Side-chain swaps in a minibinder against an AraC-type domain

The starting design is an 85-residue minibinder that lays its strands against the AraC-type arabinose-binding/dimerisation domain-containing protein of an Acidobacteriota bacterium. All structures and binding outcomes here are computational estimates, and none has been measured.

Target sequence: MRYYHWDELESVALSGDSLRKFVAGEQVSIVRTETSKGTCMPDRCFPHEAFIVVLEGAWRVRVNGHDVVVGSNQLLHLPPYARHDVESLERTLALEILPEPNASSVALSEVEPIMEDENYLWGV

Starting binder: GKPLKIKVKAKKLGKGEYLFKFESGDREIYVVTVPAGEYIPYFVVDINTKTGAEVLSIYRVPKKDVKSPKKIYLAALKIVLKILQ

In silico complex, binder last:
């Protein structure tokens, strides 16, 4: 059993205007995504199904030309590979609930990447 | 083999938590690892920098296969190379 408090988890700022926190269970993972009003995340998808649960605020989610507004205490199910656009209608906190990933099966190959020294803070 | 040039940056987020950023062409691929049980989850956020399009996927790597920071990085690199092919 593991206990979490969202405020104690590390926040990751990605390219664009979203802050994400990542929690993994044994069969389910949760990503908490915070977006500011007016943030757009175009053409997103997951290679698996997902539930999007809005805790605060609202996202406008467009799938196949149809808009759905997901507000506080509402949720949306997305089938695998459903491409969707997201527009943040106000400051929004959303949970993205994701199934157990497949076990990694990556073909081994030799690769010599060019590495830079890595002592910087990521994101902002 | 022939070297593949990928720019990579890494940051330790906390105990057992890493963030890797891989840059190749118009792709920025972020890999976040978090502590877990017998498997280490690899959250992969693959962003097309021209369009903003995003694919979020999750991989699990047996903890026994990634017992050091270097091995954690190498598994992330293998996942990214598979995505880029």
């Amino acid at each position: 059993m593991r206990y979490y408090h969202w405020d104690e988890l590390e926040s990751v700022a990605l390219s664009g205007d979203s802050l994400r926190k990542f929690v993994a269970g044994e069969q389910v993972s949760i990503v908490r995504t915070e977006t500011s009003k007016g943030t757009c995340m175009p053409d997103r998808c997951f290679p698996h199904e997902a539930f999007i649960v809005v805790l605060e605020g609202a996202w406008r989610v467009r799938v196949n030309g149809h808009d759905v507004v997901v507000g506080s205490n509402q949720l949306l199910h997305l089938p695998p590979y459903a491409r969707h656009d997201v527009e943040s209608l106000e400051r929004t906190l959303a949970l993205e609930i994701l199934p157990e990933p497949n076990a990694s099966s990556v073909a081994l190959s030799e690769v010599e990447p060019i590495m830079e020294d890595e002592n910087y803070l990521w994101g902002v | 083999g022939k070297p593949l040039k990928i720019k990579v940056k890494a940051k330790k987020l906390g105990k057992g938590e890493y963030l890797f950023k891989f840059e190749s062409g118009d792709r920025e691929i972020y890999v976040v690892t978090v502590p877990a049980g017998e498997y280490i989850p690899y959250f992969v956020v693959d962003i097309n920098t021209k369009t903003g399009a995003e694919v979020l996927s999750i991989y699990r790597v047996p903890k026994k296969d990634v017992k050091s920071p270097k091995k954690i990085y190498l598994a992330a690199l293998k996942i990214v190379l598979k995505i880029l092919q």

Binder Phe43, on strand 4, sits among target Phe22, Ala24, Ser29 and Val31. On strand 5, binder Glu54 and Leu56 make backbone hydrogen bonds to the target loop carrying Asp43 and Cys45, while binder Arg60 pairs with target Glu100. From the helix, binder Lys78 reaches target Leu108. Each mutant is built on the best design so far, called the reference.

1. The swaps are A53H on strand 5 and Y73M and K78M in the helix. Ala53 touches target Asp43, Lys78 touches target Leu108, and Tyr73 has no steady partner. Should the binder carry these swaps, its predicted affinity will hold steady. His53 hydrogen-bonds to target Asp43 and Arg83, and Met78 adds target Val106, but the extra contacts bring no net benefit and the swaps are dropped.

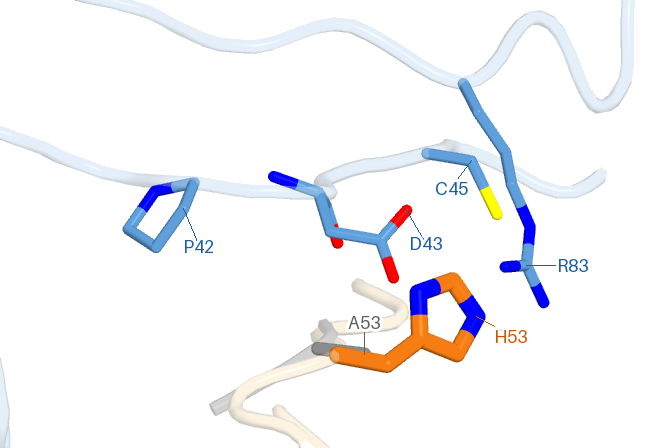
A53H beside target Pro42, Asp43, Cys45 and Arg83, with the old side chain gray, the new one orange and target residues blue. Each close-up shows one of several predicted models, with close polar atoms joined by dashes; the discussion ignores those that don't recur across predictions.

2. P3K replaces a loop proline that has no lasting contact with the target. The computed outcome for binding is no change. Lys3 only grazes target Glu116, probably too lightly to matter, and the reference stays.

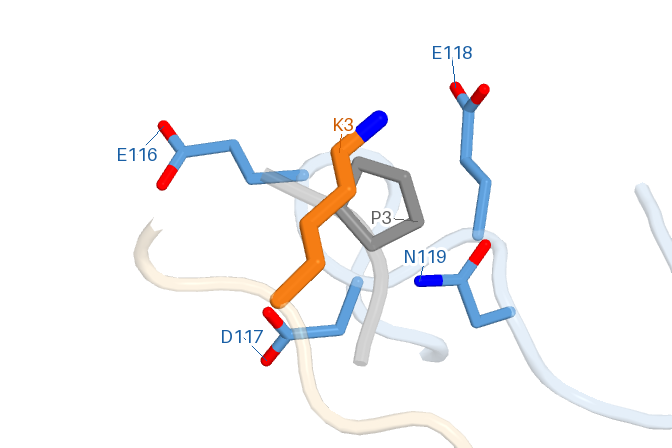
P3K near target Glu116, Asp117, Glu118 and Asn119, with the old binder overlaid on the new pose.

3. L4M alters a loop residue with no steady partner, while E54Q and I58K alter strand 5. Glu54 forms salt bridges with target Arg20 and Arg44, and Ile58 rests against target Leu98 and Pro101. Of the two designs, the better predicted binder is the reference, by far. The mutant cannot be placed reliably on the target. Neutralizing the acid and putting a charge on a nonpolar patch are both plausible causes.

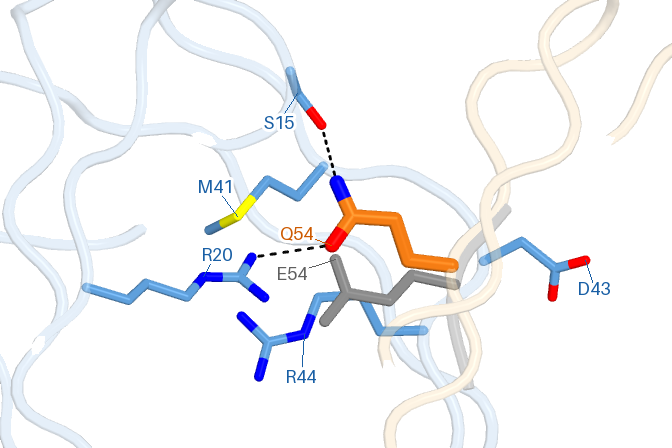
E54Q with target Ser15, Arg20, Met41, Asp43 and Arg44.

4. F43L changes the ring lying against target Phe22, Ala24, Ser29 and Val31, and A53L enlarges the residue beside target Asp43. In the prediction, this mutant badly underperforms the reference. No dependable binding arrangement emerges. Leucine may fail to fill the space of the flat ring, though Leu53 could share the blame.

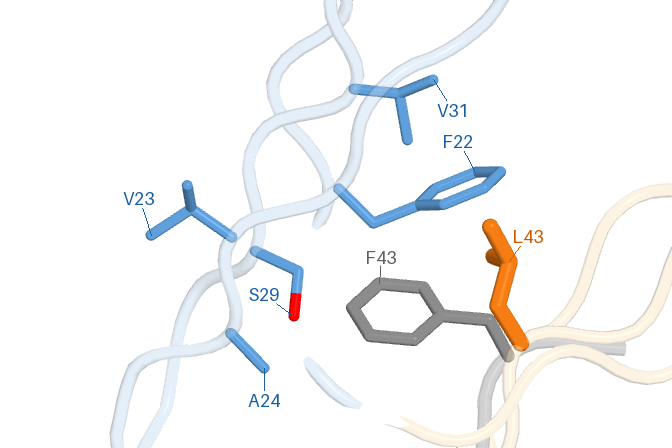
F43L with target Phe22, Val23, Ala24, Ser29 and Val31.

5. V34Y and A36R lie on strand 3, where Val34 brushes target Phe22 and Ala24, and Ala36 brushes target Arg2. Should the binder carry both, its affinity is expected to fall. Neither larger side chain gains more than a glancing contact. The binder shifts, picking up contacts elsewhere but parting its Val55 from target Cys45, which suggests the added bulk fits poorly. Neither swap is kept.

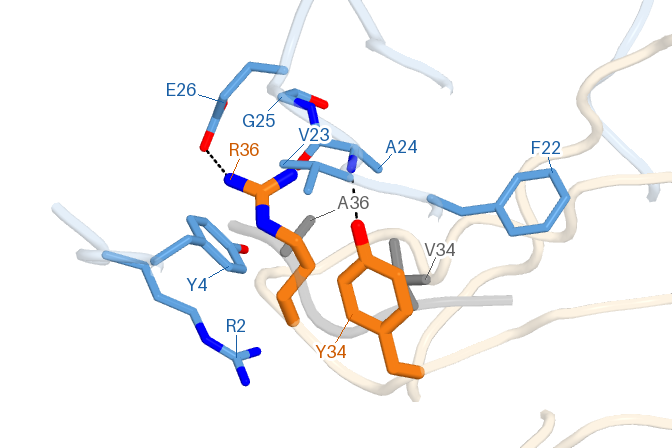
A36R and V34Y with target Arg2, Tyr4, Phe22 and Ala24.

6. K7Y and V8Y put tyrosines at two strand 1 positions that lack stable target contacts. The modelled outcome for binding is no change, so the reference stands. Tyr8 just reaches target Trp122 and Tyr7 finds no partner, so both seem peripheral.

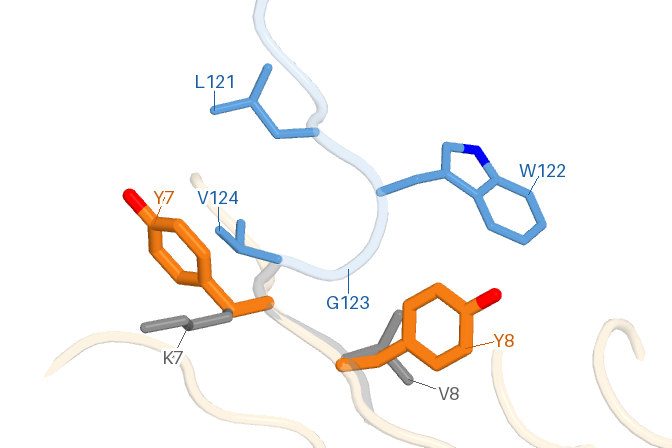
V8Y and K7Y near target Leu121, Trp122, Gly123 and Val124, with the old binder overlaid on the new pose.

7. V34M replaces the valine that skims target Phe22 and Ala24, and P41Q replaces a strand 4 proline resting on target Ala24. Of the two designs, the better predicted binder is the mutant, which becomes the reference. Met34 settles against target Phe22 and Val23, while Gln41 keeps the old contact and hydrogen-bonds to target Ser29. Flexible methionine may fit where rigid tyrosine did not, and glutamine generally suits a strand better than proline, but their contributions are not separated.

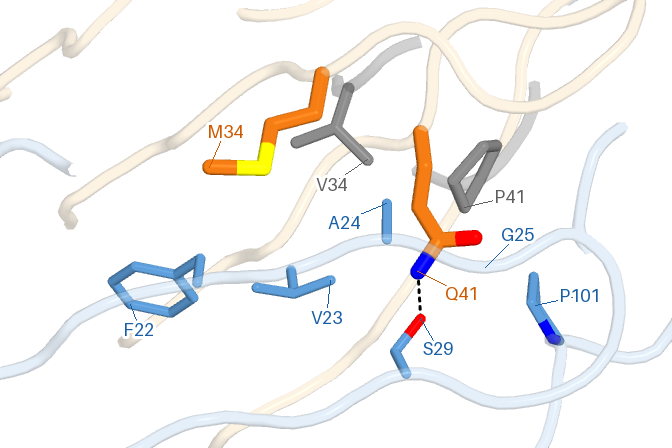
P41Q and V34M with target Phe22, Val23, Ala24 and Ser29.

8. V55F enlarges a strand 5 residue that is only in light contact with target Cys45. The mutant is predicted to outperform the reference and is carried forward. Phe55 lies against target Cys45, Pro47 and Tyr81, so the ring apparently covers a nonpolar surface beyond valine's reach. Farther along the strand, binder Tyr59 now meets target Val106, with which binder Arg60 gains a backbone hydrogen bond.

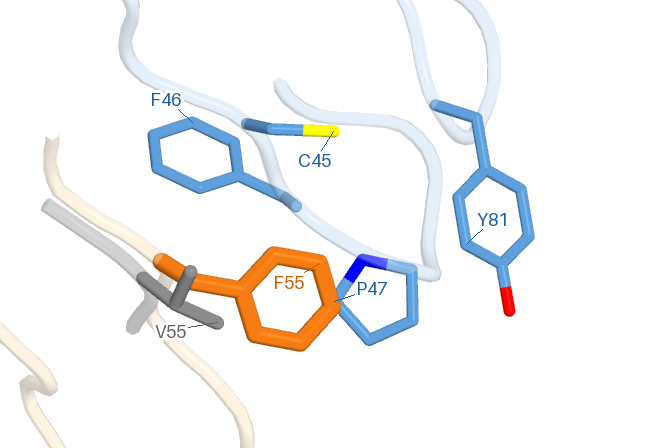
V55F with target Cys45, Phe46, Pro47 and Tyr81.

9. The swaps are F43L, R60V and K70R. Phe43 occupies the patch around target Phe22, Arg60 engages target Glu26, Glu100, Pro101 and Val106, and Lys70 in the helix has no steady partner. Should the binder carry all three, its predicted affinity will fall sharply, and the reference stays. No credible pose is found. Loss of the ring is again suspect, as is loss of the salt bridge to target Glu100.

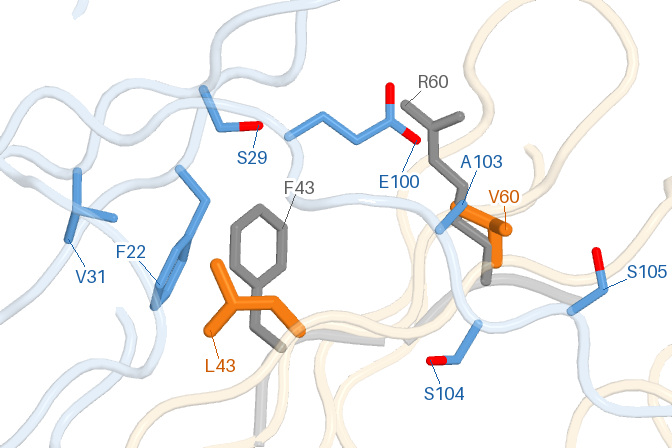
R60V and F43L with target Phe22, Ser29, Val31 and Glu100.

10. F20Y, V45A and E54Y span strands 2, 4 and 5. Phe20 touches target Trp122, Val45 touches target Leu14, and Glu54 pairs with target Arg20 and Arg44. The computed outcome for binding is a large loss, and the swaps are discarded. Tyr54 keeps the backbone hydrogen bonds and leans on both arginines but cannot form salt bridges. Tyr20 loses its partner and Ala45 nearly does. The missing charge is a likely cause, consistent with mutant 3, though thinner packing may contribute.

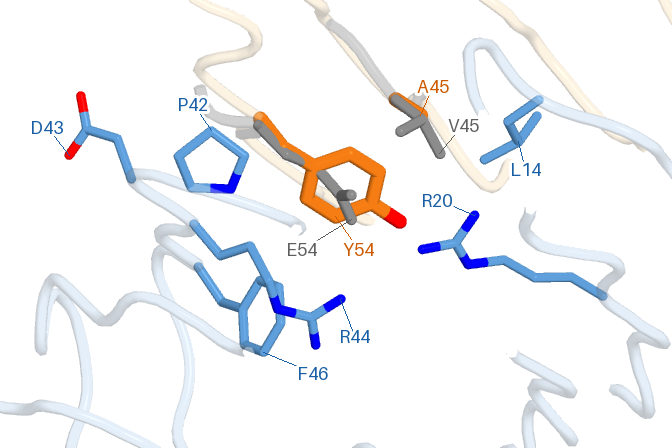
E54Y and V45A with target Leu14, Arg20, Arg44 and Phe46.

11. F20Y, R60L and I79V alter the ring on target Trp122, the arginine paired with target Glu100, and a helix residue on target Leu108. As modelled, the mutant underperforms the reference. Leu60 touches target Glu100 and Ala103 without arginine's salt bridge or hydrogen bonds, Tyr20 loosens, and Val79 moves to target Val106. The lost polar contacts probably matter, but no swap is isolated.

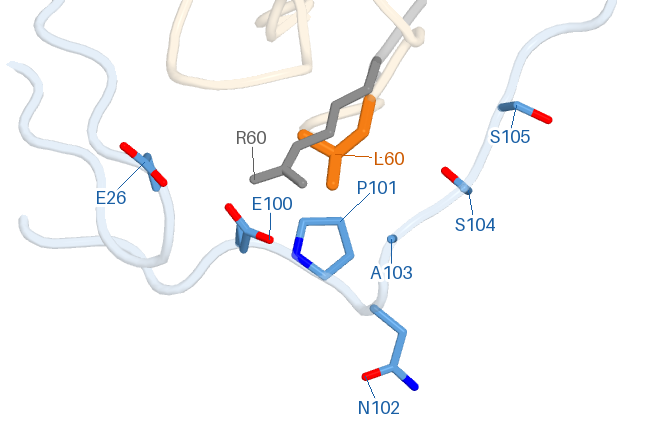
R60L with target Glu26, Glu100, Pro101 and Ala103.

12. P3K returns with S57D. Pro3 has no steady partner, and Ser57 on strand 5 rests on target Pro47. The predicted outcome for binding is no change, so neither swap is kept. Asp57 holds the same contact and Lys3 grazes target Gly123. An acid at binder position 57 appears to be simply tolerated.

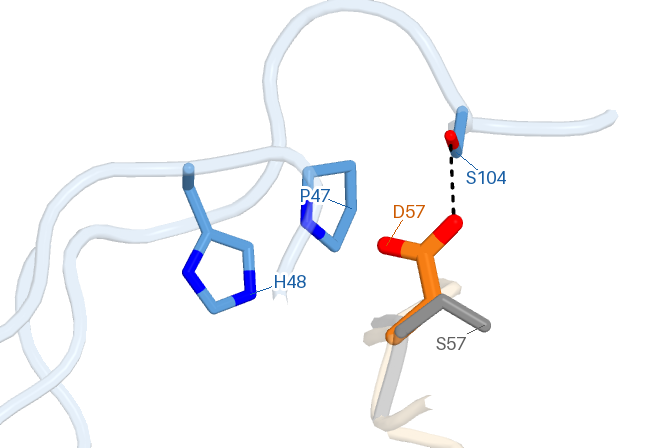
S57D with target Pro47, His48 and Ser104.

13. The swaps are F43L, L56V and A75M. Phe43 sits by target Phe22, Leu56 lies against target Phe46 and Leu98, and Ala75 in the helix skims target Leu108. Should the binder carry these, its affinity is expected to drop steeply, leaving the reference in place. Like both earlier Leu43 mutants, this one has no reliable pose. That pattern implicates the missing ring, although F43L never appears alone and the shorter Val56 may also cost packing.

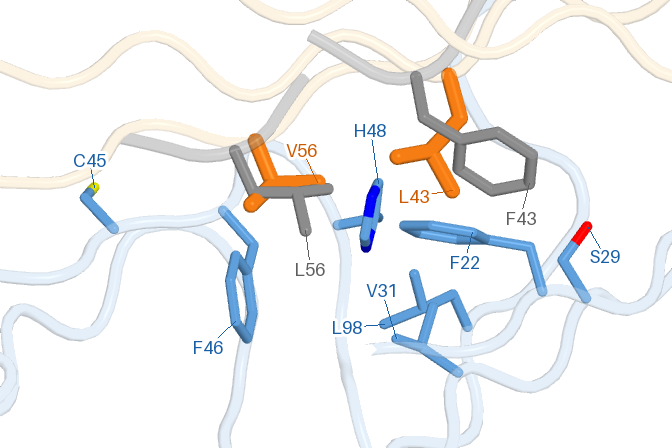
L56V and F43L with target Phe22, Val31, Phe46 and Leu98.

14. Y30S, S57D and L81D change a strand 3 tyrosine on target Leu14, the serine on target Pro47, and a helix leucine with no steady partner. The computed outcome for binding is an improvement, and all three enter the reference. Ser30 scarcely reaches target Leu14, Asp57 stays on target Pro47, and Asp81 remains unengaged. Binder Lys21 gains a hydrogen bond to the backbone of target Ala13, perhaps given room by the smaller Ser30. The contacts otherwise leave the gain unexplained.

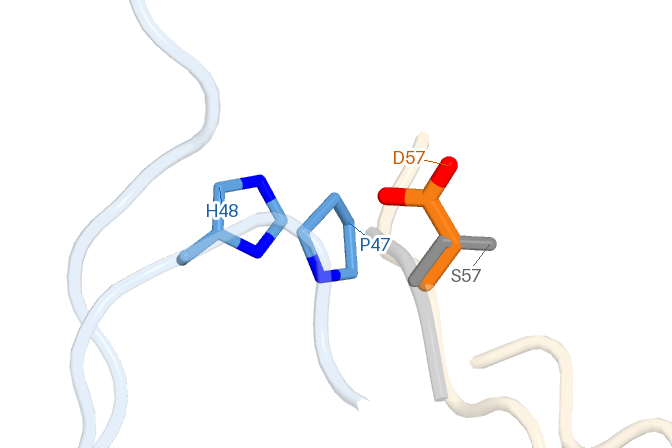
S57D with target Pro47 and His48.

15. L13V shortens a strand 1 residue touching target Glu10, and D81I replaces the unengaged helix aspartate. Of the two designs, neither is predicted to bind better, so the reference stays. Val13 keeps its partner, and Ile81 meets target Val111 and Pro113. The pose shifts, however, and contacts lost at target Val12, Ala24 and Leu108 may offset the new ones.

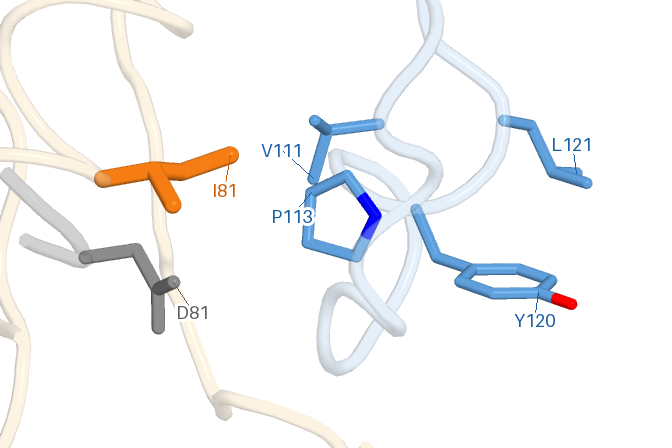
D81I with target Val111, Pro113, Tyr120 and Leu121.

16. I6E changes a loop residue that brushes target Gly123 and Val124, and L84V changes a helix residue without a steady partner. The mutant is predicted to perform like the reference and is not kept. Neither new side chain holds a target contact, which suggests these positions contribute little.

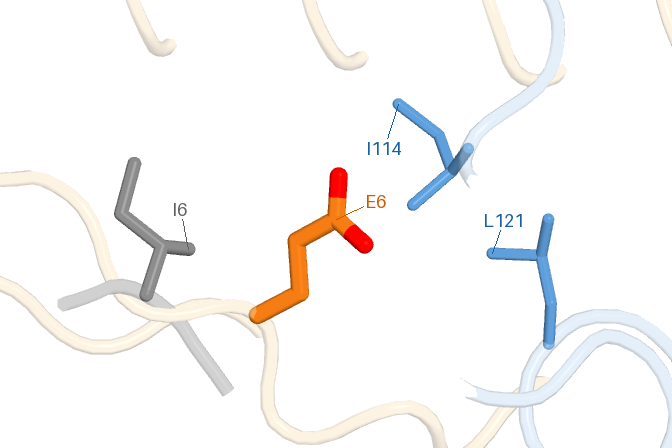
I6E near target Ile114 and Leu121, with the old binder overlaid on the new pose.

The best design is mutant 14, carrying Y30S, V34M, P41Q, V55F, S57D and L81D. Its predicted binding is far better than that of the start, and its interface is modelled with confidence.

Final binder: GKPLKIKVKAKKLGKGEYLFKFESGDREISVVTMPAGEYIQYFVVDINTKTGAEFLDIYRVPKKDVKSPKKIYLAALKIVDKILQ

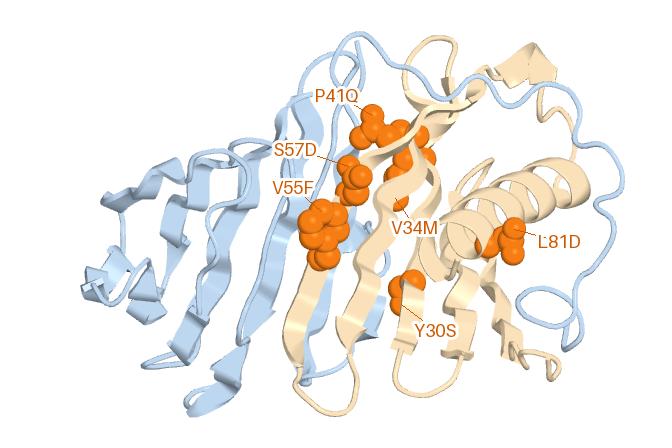
The final complex, with the target pale blue, the binder pale orange and side chains that differ from the start as orange spheres.

The predictions favor a binder whose strand 5 pairs with the target backbone at Asp43 and Cys45. Along that strand, they favor an acid at 54 for target Arg20 and Arg44, an aromatic ring at 55 for target Pro47 and Tyr81, nonpolar residues at 56 and 58, and arginine at 60 for target Glu100. Against the target patch of Phe22, Ala24 and Ser29, they favor binder Phe43 supported by flexible Met34 and hydrogen-bonding Gln41. Only the gain from binder Phe55 rests on a single swap.

The changes to avoid in the binder appear to be replacing the ring at 43 with leucine, removing the charge at 54 or 60, adding a charge at 58, and crowding 34 and 36 with tyrosine and arginine. Extra contacts at the margins, particularly with the target's C-terminal tail, bring little predicted benefit.